# Recognizing a strand and helix on ribosomal RNA small subunit methyltransferase A

An exposed β-strand beside a helix poses a mixed chemical problem. The strand offers backbone hydrogen bonds, the helix offers a shallow, alanine-rich surface, and charged side chains border both. A binder has to fit all of these while paying for the water it displaces. Here the site belongs to the bacterial ribosomal RNA small subunit methyltransferase A, and the binder is a 65-residue miniprotein. Every structure and outcome below is a model's prediction, not an experimental result.

Target sequence: MEPSVDLFPSPHEYFRNHPGRPRKRLGQHFLAQPKTAEKIVEAAAVKPHDVVVEVGPGLGALTAHLVGRCARLHLVELDRDLVAFLAQRLASLGERVRLHAQDVLLFDWDHCVEEAGRPLVVVGNLPYNISSPLIFRLLENRRRIDRGVFMVQREVGERLTAGPGTKDYGVLSVLLSLYASVESLFTVGPKQFYPPPKVDSLVVRFSFLDREPDVDLEDVRRVVNAVFQKRRKTLANGLKGAVPMGGEALRRAILRAGLDPQDRPERIPPASFVDLVRALKSESP

Starting binder: MKKKKKKYPIEIYFPPKDPNDEDIVEEFTELLKDLLSDDDDSDEVVLKPFKDERGRPQLLVEIYR

The two are predicted to dock like this:
Amino acid sequence: MEPSVDLFPSPHEYFRNHPGRPRKRLGQHFLAQPKTAEKIVEAAAVKPHDVVVEVGPGLGALTAHLVGRCARLHLVELDRDLVAFLAQRLASLGERVRLHAQDVLLFDWDHCVEEAGRPLVVVGNLPYNISSPLIFRLLENRRRIDRGVFMVQREVGERLTAGPGTKDYGVLSVLLSLYASVESLFTVGPKQFYPPPKVDSLVVRFSFLDREPDVDLEDVRRVVNAVFQKRRKTLANGLKGAVPMGGEALRRAILRAGLDPQDRPERIPPASFVDLVRALKSESP
Amino acid sequence: MKKKKKKYPIEIYFPPKDPNDEDIVEEFTELLKDLLSDDDDSDEVVLKPFKDERGRPQLLVEIYR
């Protein structure tokens, strides 16, 4: 396939001809470095049979490296001016691309995978304000997604890959380590974006695991959210009122899971939360 | 529009049922017409509403050369 990079202007060229500014509420920071965009797409290892969903294509930095490389390309973009821009550019290529002018958090992954007949590949430069909610949506749809490559704020990416006992360990760390293999690939500095964000970005790669813990995601999510609600809470304090059981039953469940009610969640391995969820269900009538 | 016949179909999908469903397709058609009002291009662009498999209005962009 011939490269289509020439059809997508740099962010500076675009805004010179389209007076306006990136929308702050949408978290718009446009990647301006074609080589970085290429590296991100290469990390997804897209094959001709893949069906790819690109989240937040913006001005097409990643899109330029995806068109013509997969069986179907879906672009999910909330900014209507950008959707119109992308439609214009993509129509001249003669490639069948589907544009979804919508919030990605509302995207119908189930319908998309049914049409594709195979799990999806997801890529994106994730807007500042939706990275965490989107990660949770991907977890909910993990059976519909084969793998993903995302550029996120560095803080978010460090949280996704953090182990127990570290500053960044939290809800996302626990949940992703139970359901996915997540790998940090490389850092991208603010100067590679227009407008430059305030912090570095991190490119991460996801592959969802074939084997999952023998507990419901929603049960694990509820428990983990409860214990991480405030950093200084113990397991017992974090779960108080968050699960339907009295204090004695709660204490027994924590001890049965091999944990101390006074333990801090920051030091507890992800697998132990599975044991905790299992124990909580056993104590509940 | 029975001229040189090449189609460059781009499908634009909008969110399901919100208060602005009818207006969103029309509004977007006008935006796209403005963007596609070319300065030196002889391409003919046809914008067609269509209904997807769930009956929701969407927009098809065809380009003829």

The binder's first strand pairs with target L99 and A101, while its helix lies against the target helix that carries R80, A84 and Q88. Each design mutates the reference, meaning the best binder so far, and is compared with it.

Design 1. I24L alters a residue in the binder's helix that rests against target R80. The mutation is expected to weaken binding, and the starting binder remains the reference. No reliable pose emerges, so contacts cannot explain the loss. Leucine is as large as isoleucine but branches farther from the backbone, which suggests that shape matters here.

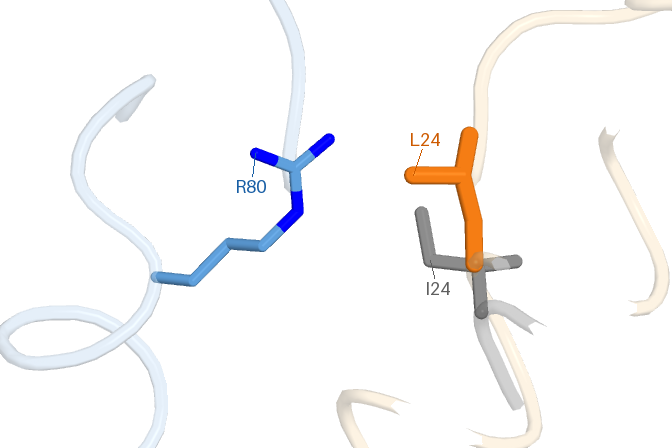
I24L beside target R80, with the old side chain in gray, the new one in orange and target residues in blue. The close-ups each come from a single predicted structure, whose polar contacts are dashed; the discussion ignores those that don't recur across predictions.

Design 2. L32H replaces a helix leucine that lies on target A84. Introduced into this binder, it is a predicted setback and is dropped. The model cannot place the variant with confidence. A polar imidazole is probably a poor partner for an alanine methyl group, which offers no hydrogen bond in return for the water lost.

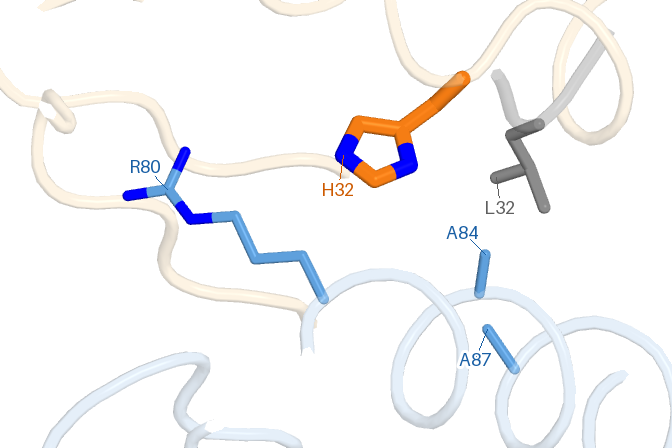
L32H with target R80, A84 and A87.

Design 3. E11D shortens a glutamate in the binder's first strand that forms a salt bridge with target R98 and a backbone hydrogen bond with target L99. The mutation weakens predicted binding and is not kept. The pose becomes uncertain even though the charge is preserved. Aspartate is poorly suited to β-strands and may unsettle the pairing.

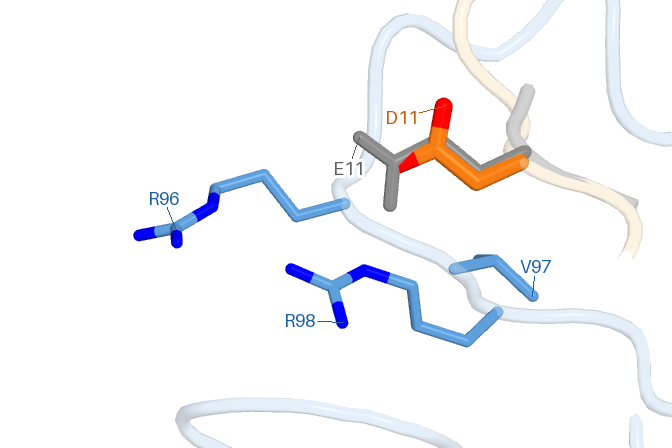
E11D with target R96, V97 and R98.

Design 4. I63F enlarges a residue in the binder's third strand that touches target A91. This binder is predicted to bind far more strongly than the reference and takes its place. The ring spreads across target A87, Q88 and A91. Elsewhere, binder I12 gains contact with target V83, and binder R65 forms a hydrogen bond to the backbone of target Q88. The small alanines likely leave room for a broad aromatic face to cover the helix.

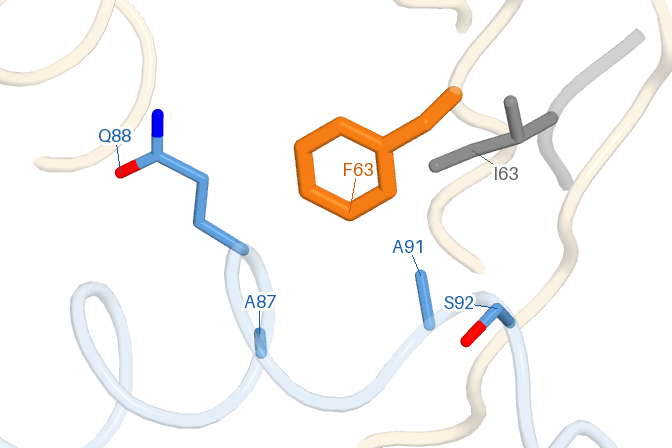
I63F with target A87, Q88, A91 and S92.

Design 5. Y13H changes a first-strand tyrosine that lies against target R98 and H100 while its backbone pairs with target L99 and A101. The mutation is expected to improve binding and is carried forward. Histidine keeps those contacts and adds a hydrogen bond to R98, although binder F28 loses touch with target A84. A compact polar ring may suit these polar neighbors better than a longer phenol.

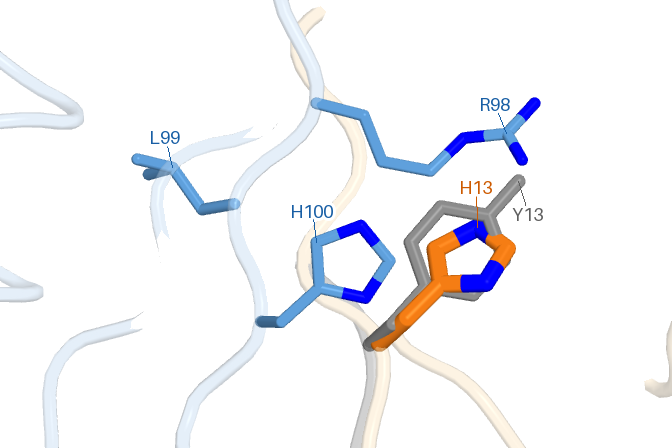
Y13H with target R98, L99 and H100.

Design 6. H13I replaces that histidine, with its hydrogen bond to target R98 and its contact with target H100. In this binder it is a large predicted setback, so histidine stays. Isoleucine preserves the backbone pairing and touches both neighbors, but cannot make the side-chain hydrogen bond. Binder Y8 loses target A91 and S92, and binder F63 loses target A87, while a few contacts form elsewhere. Since tyrosine also seems to be accommodated, a flat ring may matter as well as polarity.

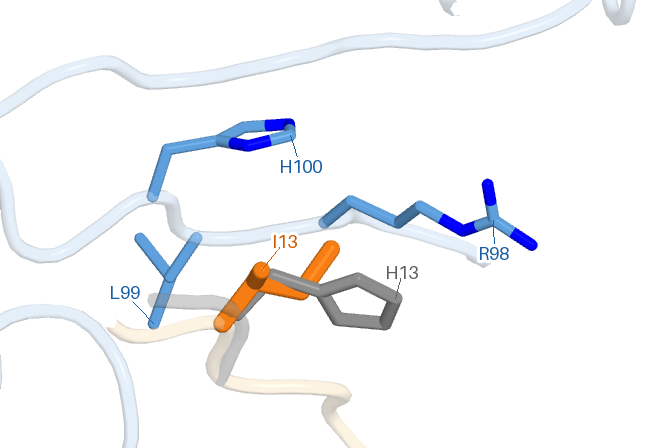
H13I with target R98, L99 and H100.

Design 7. D38S removes a charge from a helix position with no persistent target contact. It leaves predicted binding essentially unchanged, and the reference stands. Serine also stays clear of the target, which probably explains the indifference.

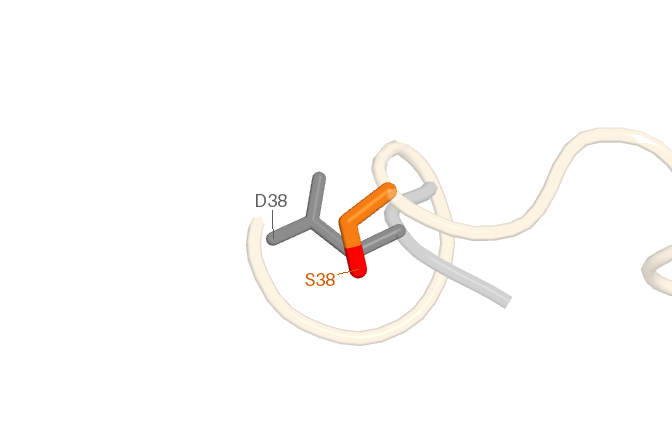
D38S, with no target residue close enough to be drawn.

Design 8. E11A trims away the binder carboxylate that pairs with target R98. This binder is computed to bind about as strongly as the reference and is not adopted. Alanine only grazes target L99, and binder H13 loses its hydrogen bond to R98. In exchange, binder H13, F14 and F28 gain contact with target L99, R80 and A84, respectively. The salt bridge appears dispensable, perhaps because water competes well for exposed charges.

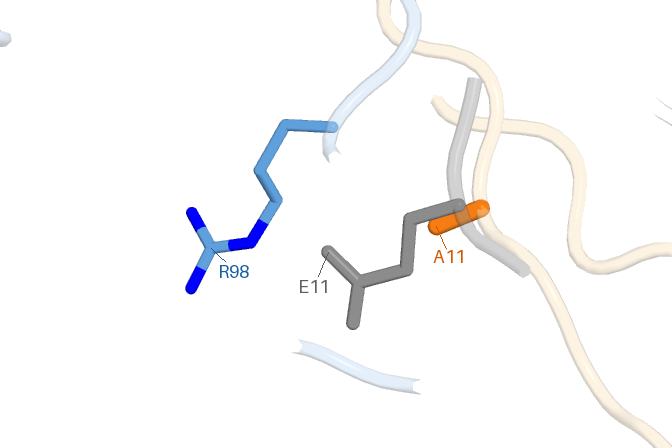
E11A beside target R98.

Design 9. I10Y concerns a first-strand isoleucine nestled among target A87, L90, A91 and L99. The mutation is expected to weaken binding greatly and is discarded. No dependable pose is found. The nonpolar recess between the target's helix and strand is probably too tight for tyrosine and ill suited to its hydroxyl.

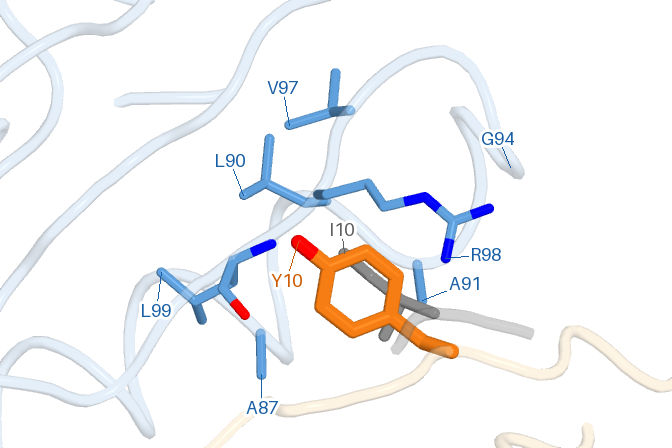
I10Y with target A87, L90, A91, G94, V97, R98 and L99.

Design 10. E11I puts a branched hydrocarbon in place of the glutamate that bridges to target R98. It is a predicted improvement and joins the reference. Isoleucine itself only brushes target L99. Binder I12, F14 and F28 gain contact with target A87, R80 and A84, respectively, while binder I10 and I12 lose target L99. Binder H13 gives up its hydrogen bond to R98, so that bond is apparently not essential. Alanine produces some of the same shifts without a gain, so contacts explain little. Strand preference may fit better, since isoleucine favors β-structure, glutamate and alanine less so, and aspartate least.

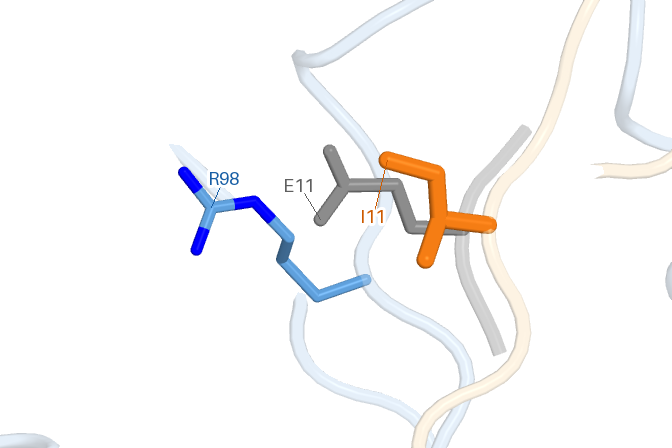
E11I beside target R98.

Design 11. D43E lengthens a binder loop residue that makes only glancing contact with target Q88. The mutation weakens predicted binding, and aspartate is retained. Glutamate does reach Q88 with a hydrogen bond, so the contacts do not account for the loss. Fixing a flexible side chain in place may cost more than an exposed bond returns.

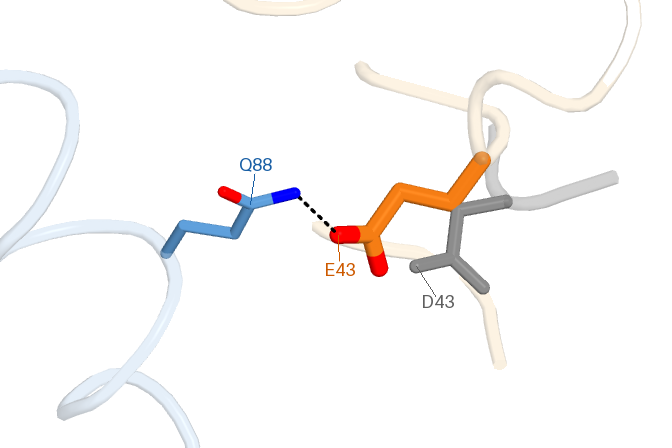
D43E beside target Q88.

Design 12. F63I restores the original residue where the binder's ring covers target A87, Q88 and A91. This binder is predicted to bind far more weakly than the reference, which keeps phenylalanine. Isoleucine touches Q88 and A91 but misses A87. Binder F14, L31 and L35 also lose target R80, A84 and F85, respectively. Together with design 4, this suggests that the ring helps seat the wider interface.

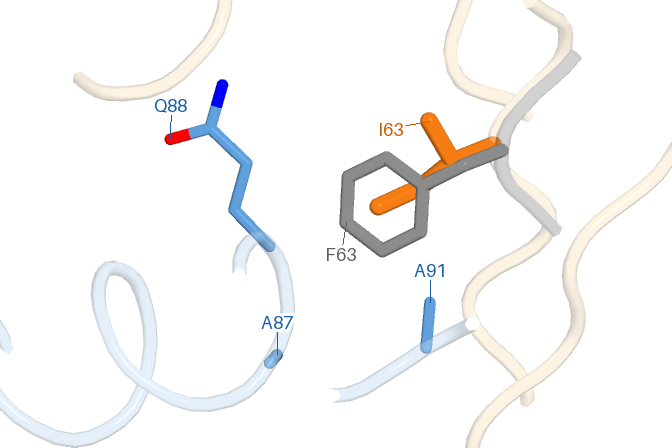
F63I with target A87, Q88 and A91.

Design 13. L31R places a charge on the binder's helix where leucine lies against target R80, D81 and A84. It is expected to weaken binding and is set aside. Arginine forms a salt bridge with D81 and still touches R80, but leaves A84 and comes close to the like charge of target R23. Binder F14 and L35 lose target R80 and F85, though L35 picks up D81. Repulsion and lost nonpolar contact plausibly outweigh the new ion pair.

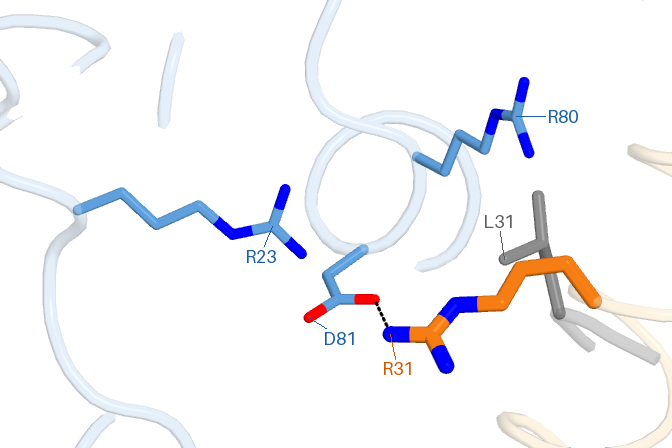
L31R with target R23, R80 and D81, the old binder overlaid on the new pose.

Design 14. P19N replaces a binder loop proline that has no lasting contact with the target. The change is predicted to be about neutral and is not carried forward. Asparagine merely skims target R80, probably too lightly to matter.

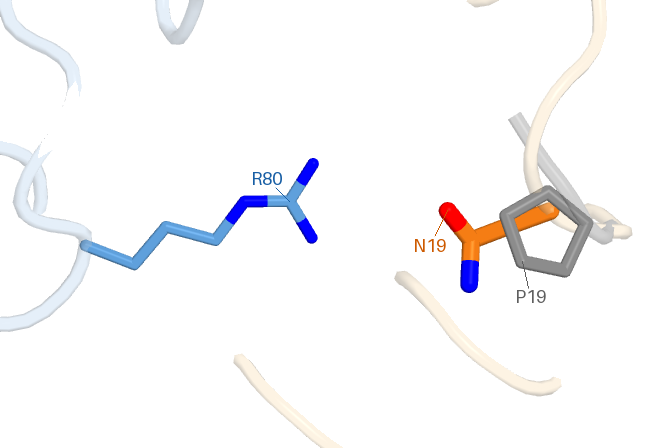
P19N near target R80.

Design 15. I24L is now made in a reference where binder I24 no longer touches the target consistently. It again weakens predicted binding, and isoleucine remains. Leucine makes marginal contact with target R80, while binder I12, F14 and L31 lose target A87, R80 and D81, respectively. The effect may be indirect, with isoleucine helping to set the binder's helix against its own strands.

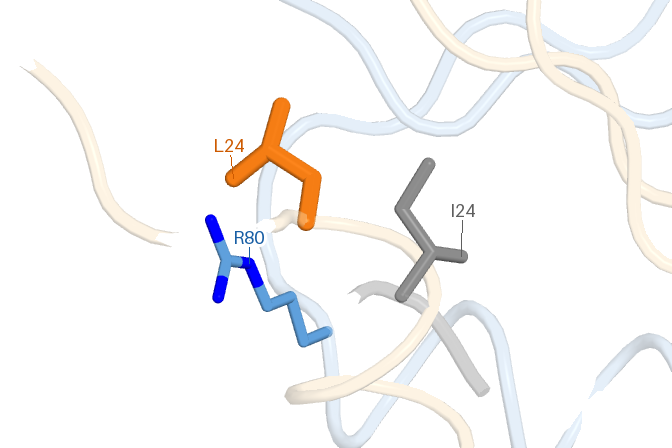
I24L beside target R80, the old binder overlaid on the new pose.

Design 16. F14Q exchanges a first-strand ring that contacts target R80 and A101 for a polar amide. This binder is computed to bind far more weakly than the reference and is not kept. Its position on the target is uncertain. Glutamine probably cannot replace the broad nonpolar surface that phenylalanine presents to the alanine and the arginine side chain.

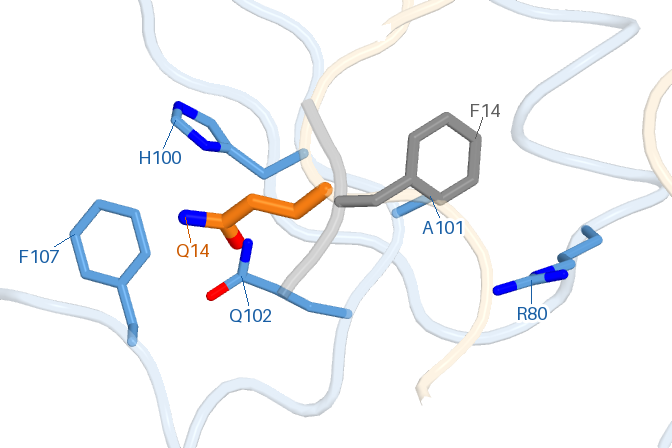
F14Q with target R80, H100, A101, Q102 and F107, the variant overlaid on the earlier design's pose.

The best binder overall is design 10, which carries E11I/Y13H/I63F. It is predicted to bind far better than the starting binder, with a confidently modelled interface.

Final binder: MKKKKKKYPIIIHFPPKDPNDEDIVEEFTELLKDLLSDDDDSDEVVLKPFKDERGRPQLLVEFYR

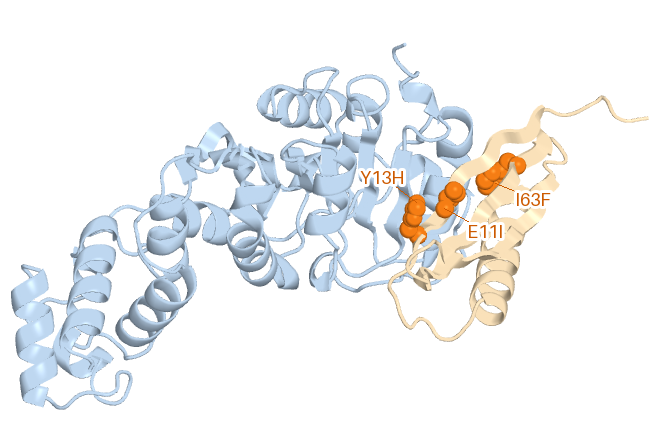
The final complex, with the target in pale blue, the binder in pale orange and the side chains that differ from the start as orange spheres.

For this target, the predictions favor a paired strand backed by close nonpolar contact with the neighboring helix. Binder position 13 hydrogen-bonds through its backbone to target L99 and A101, and histidine is the best side chain tried there. Phenylalanine is favored at position 63, over target A87, Q88 and A91, and at position 14, against target R80 and A101. Position 10 prefers compact isoleucine to tyrosine. Leucines at 31 and 32 suit the surface around target A84, and isoleucine is favored at 11 and 24 despite little direct contact. Binder I12, F28 and L35 add nonpolar contact, and salt bridges join binder E27 to target R80 and binder R54 and R56 to target D108, though none of these positions is varied.

The predictions argue against aspartate at position 11, excess bulk at 10, polar replacements at 14 and 32, and positive charge near target R23. They also discourage adding a peripheral hydrogen bond or salt bridge for its own sake, especially at the expense of nonpolar fit.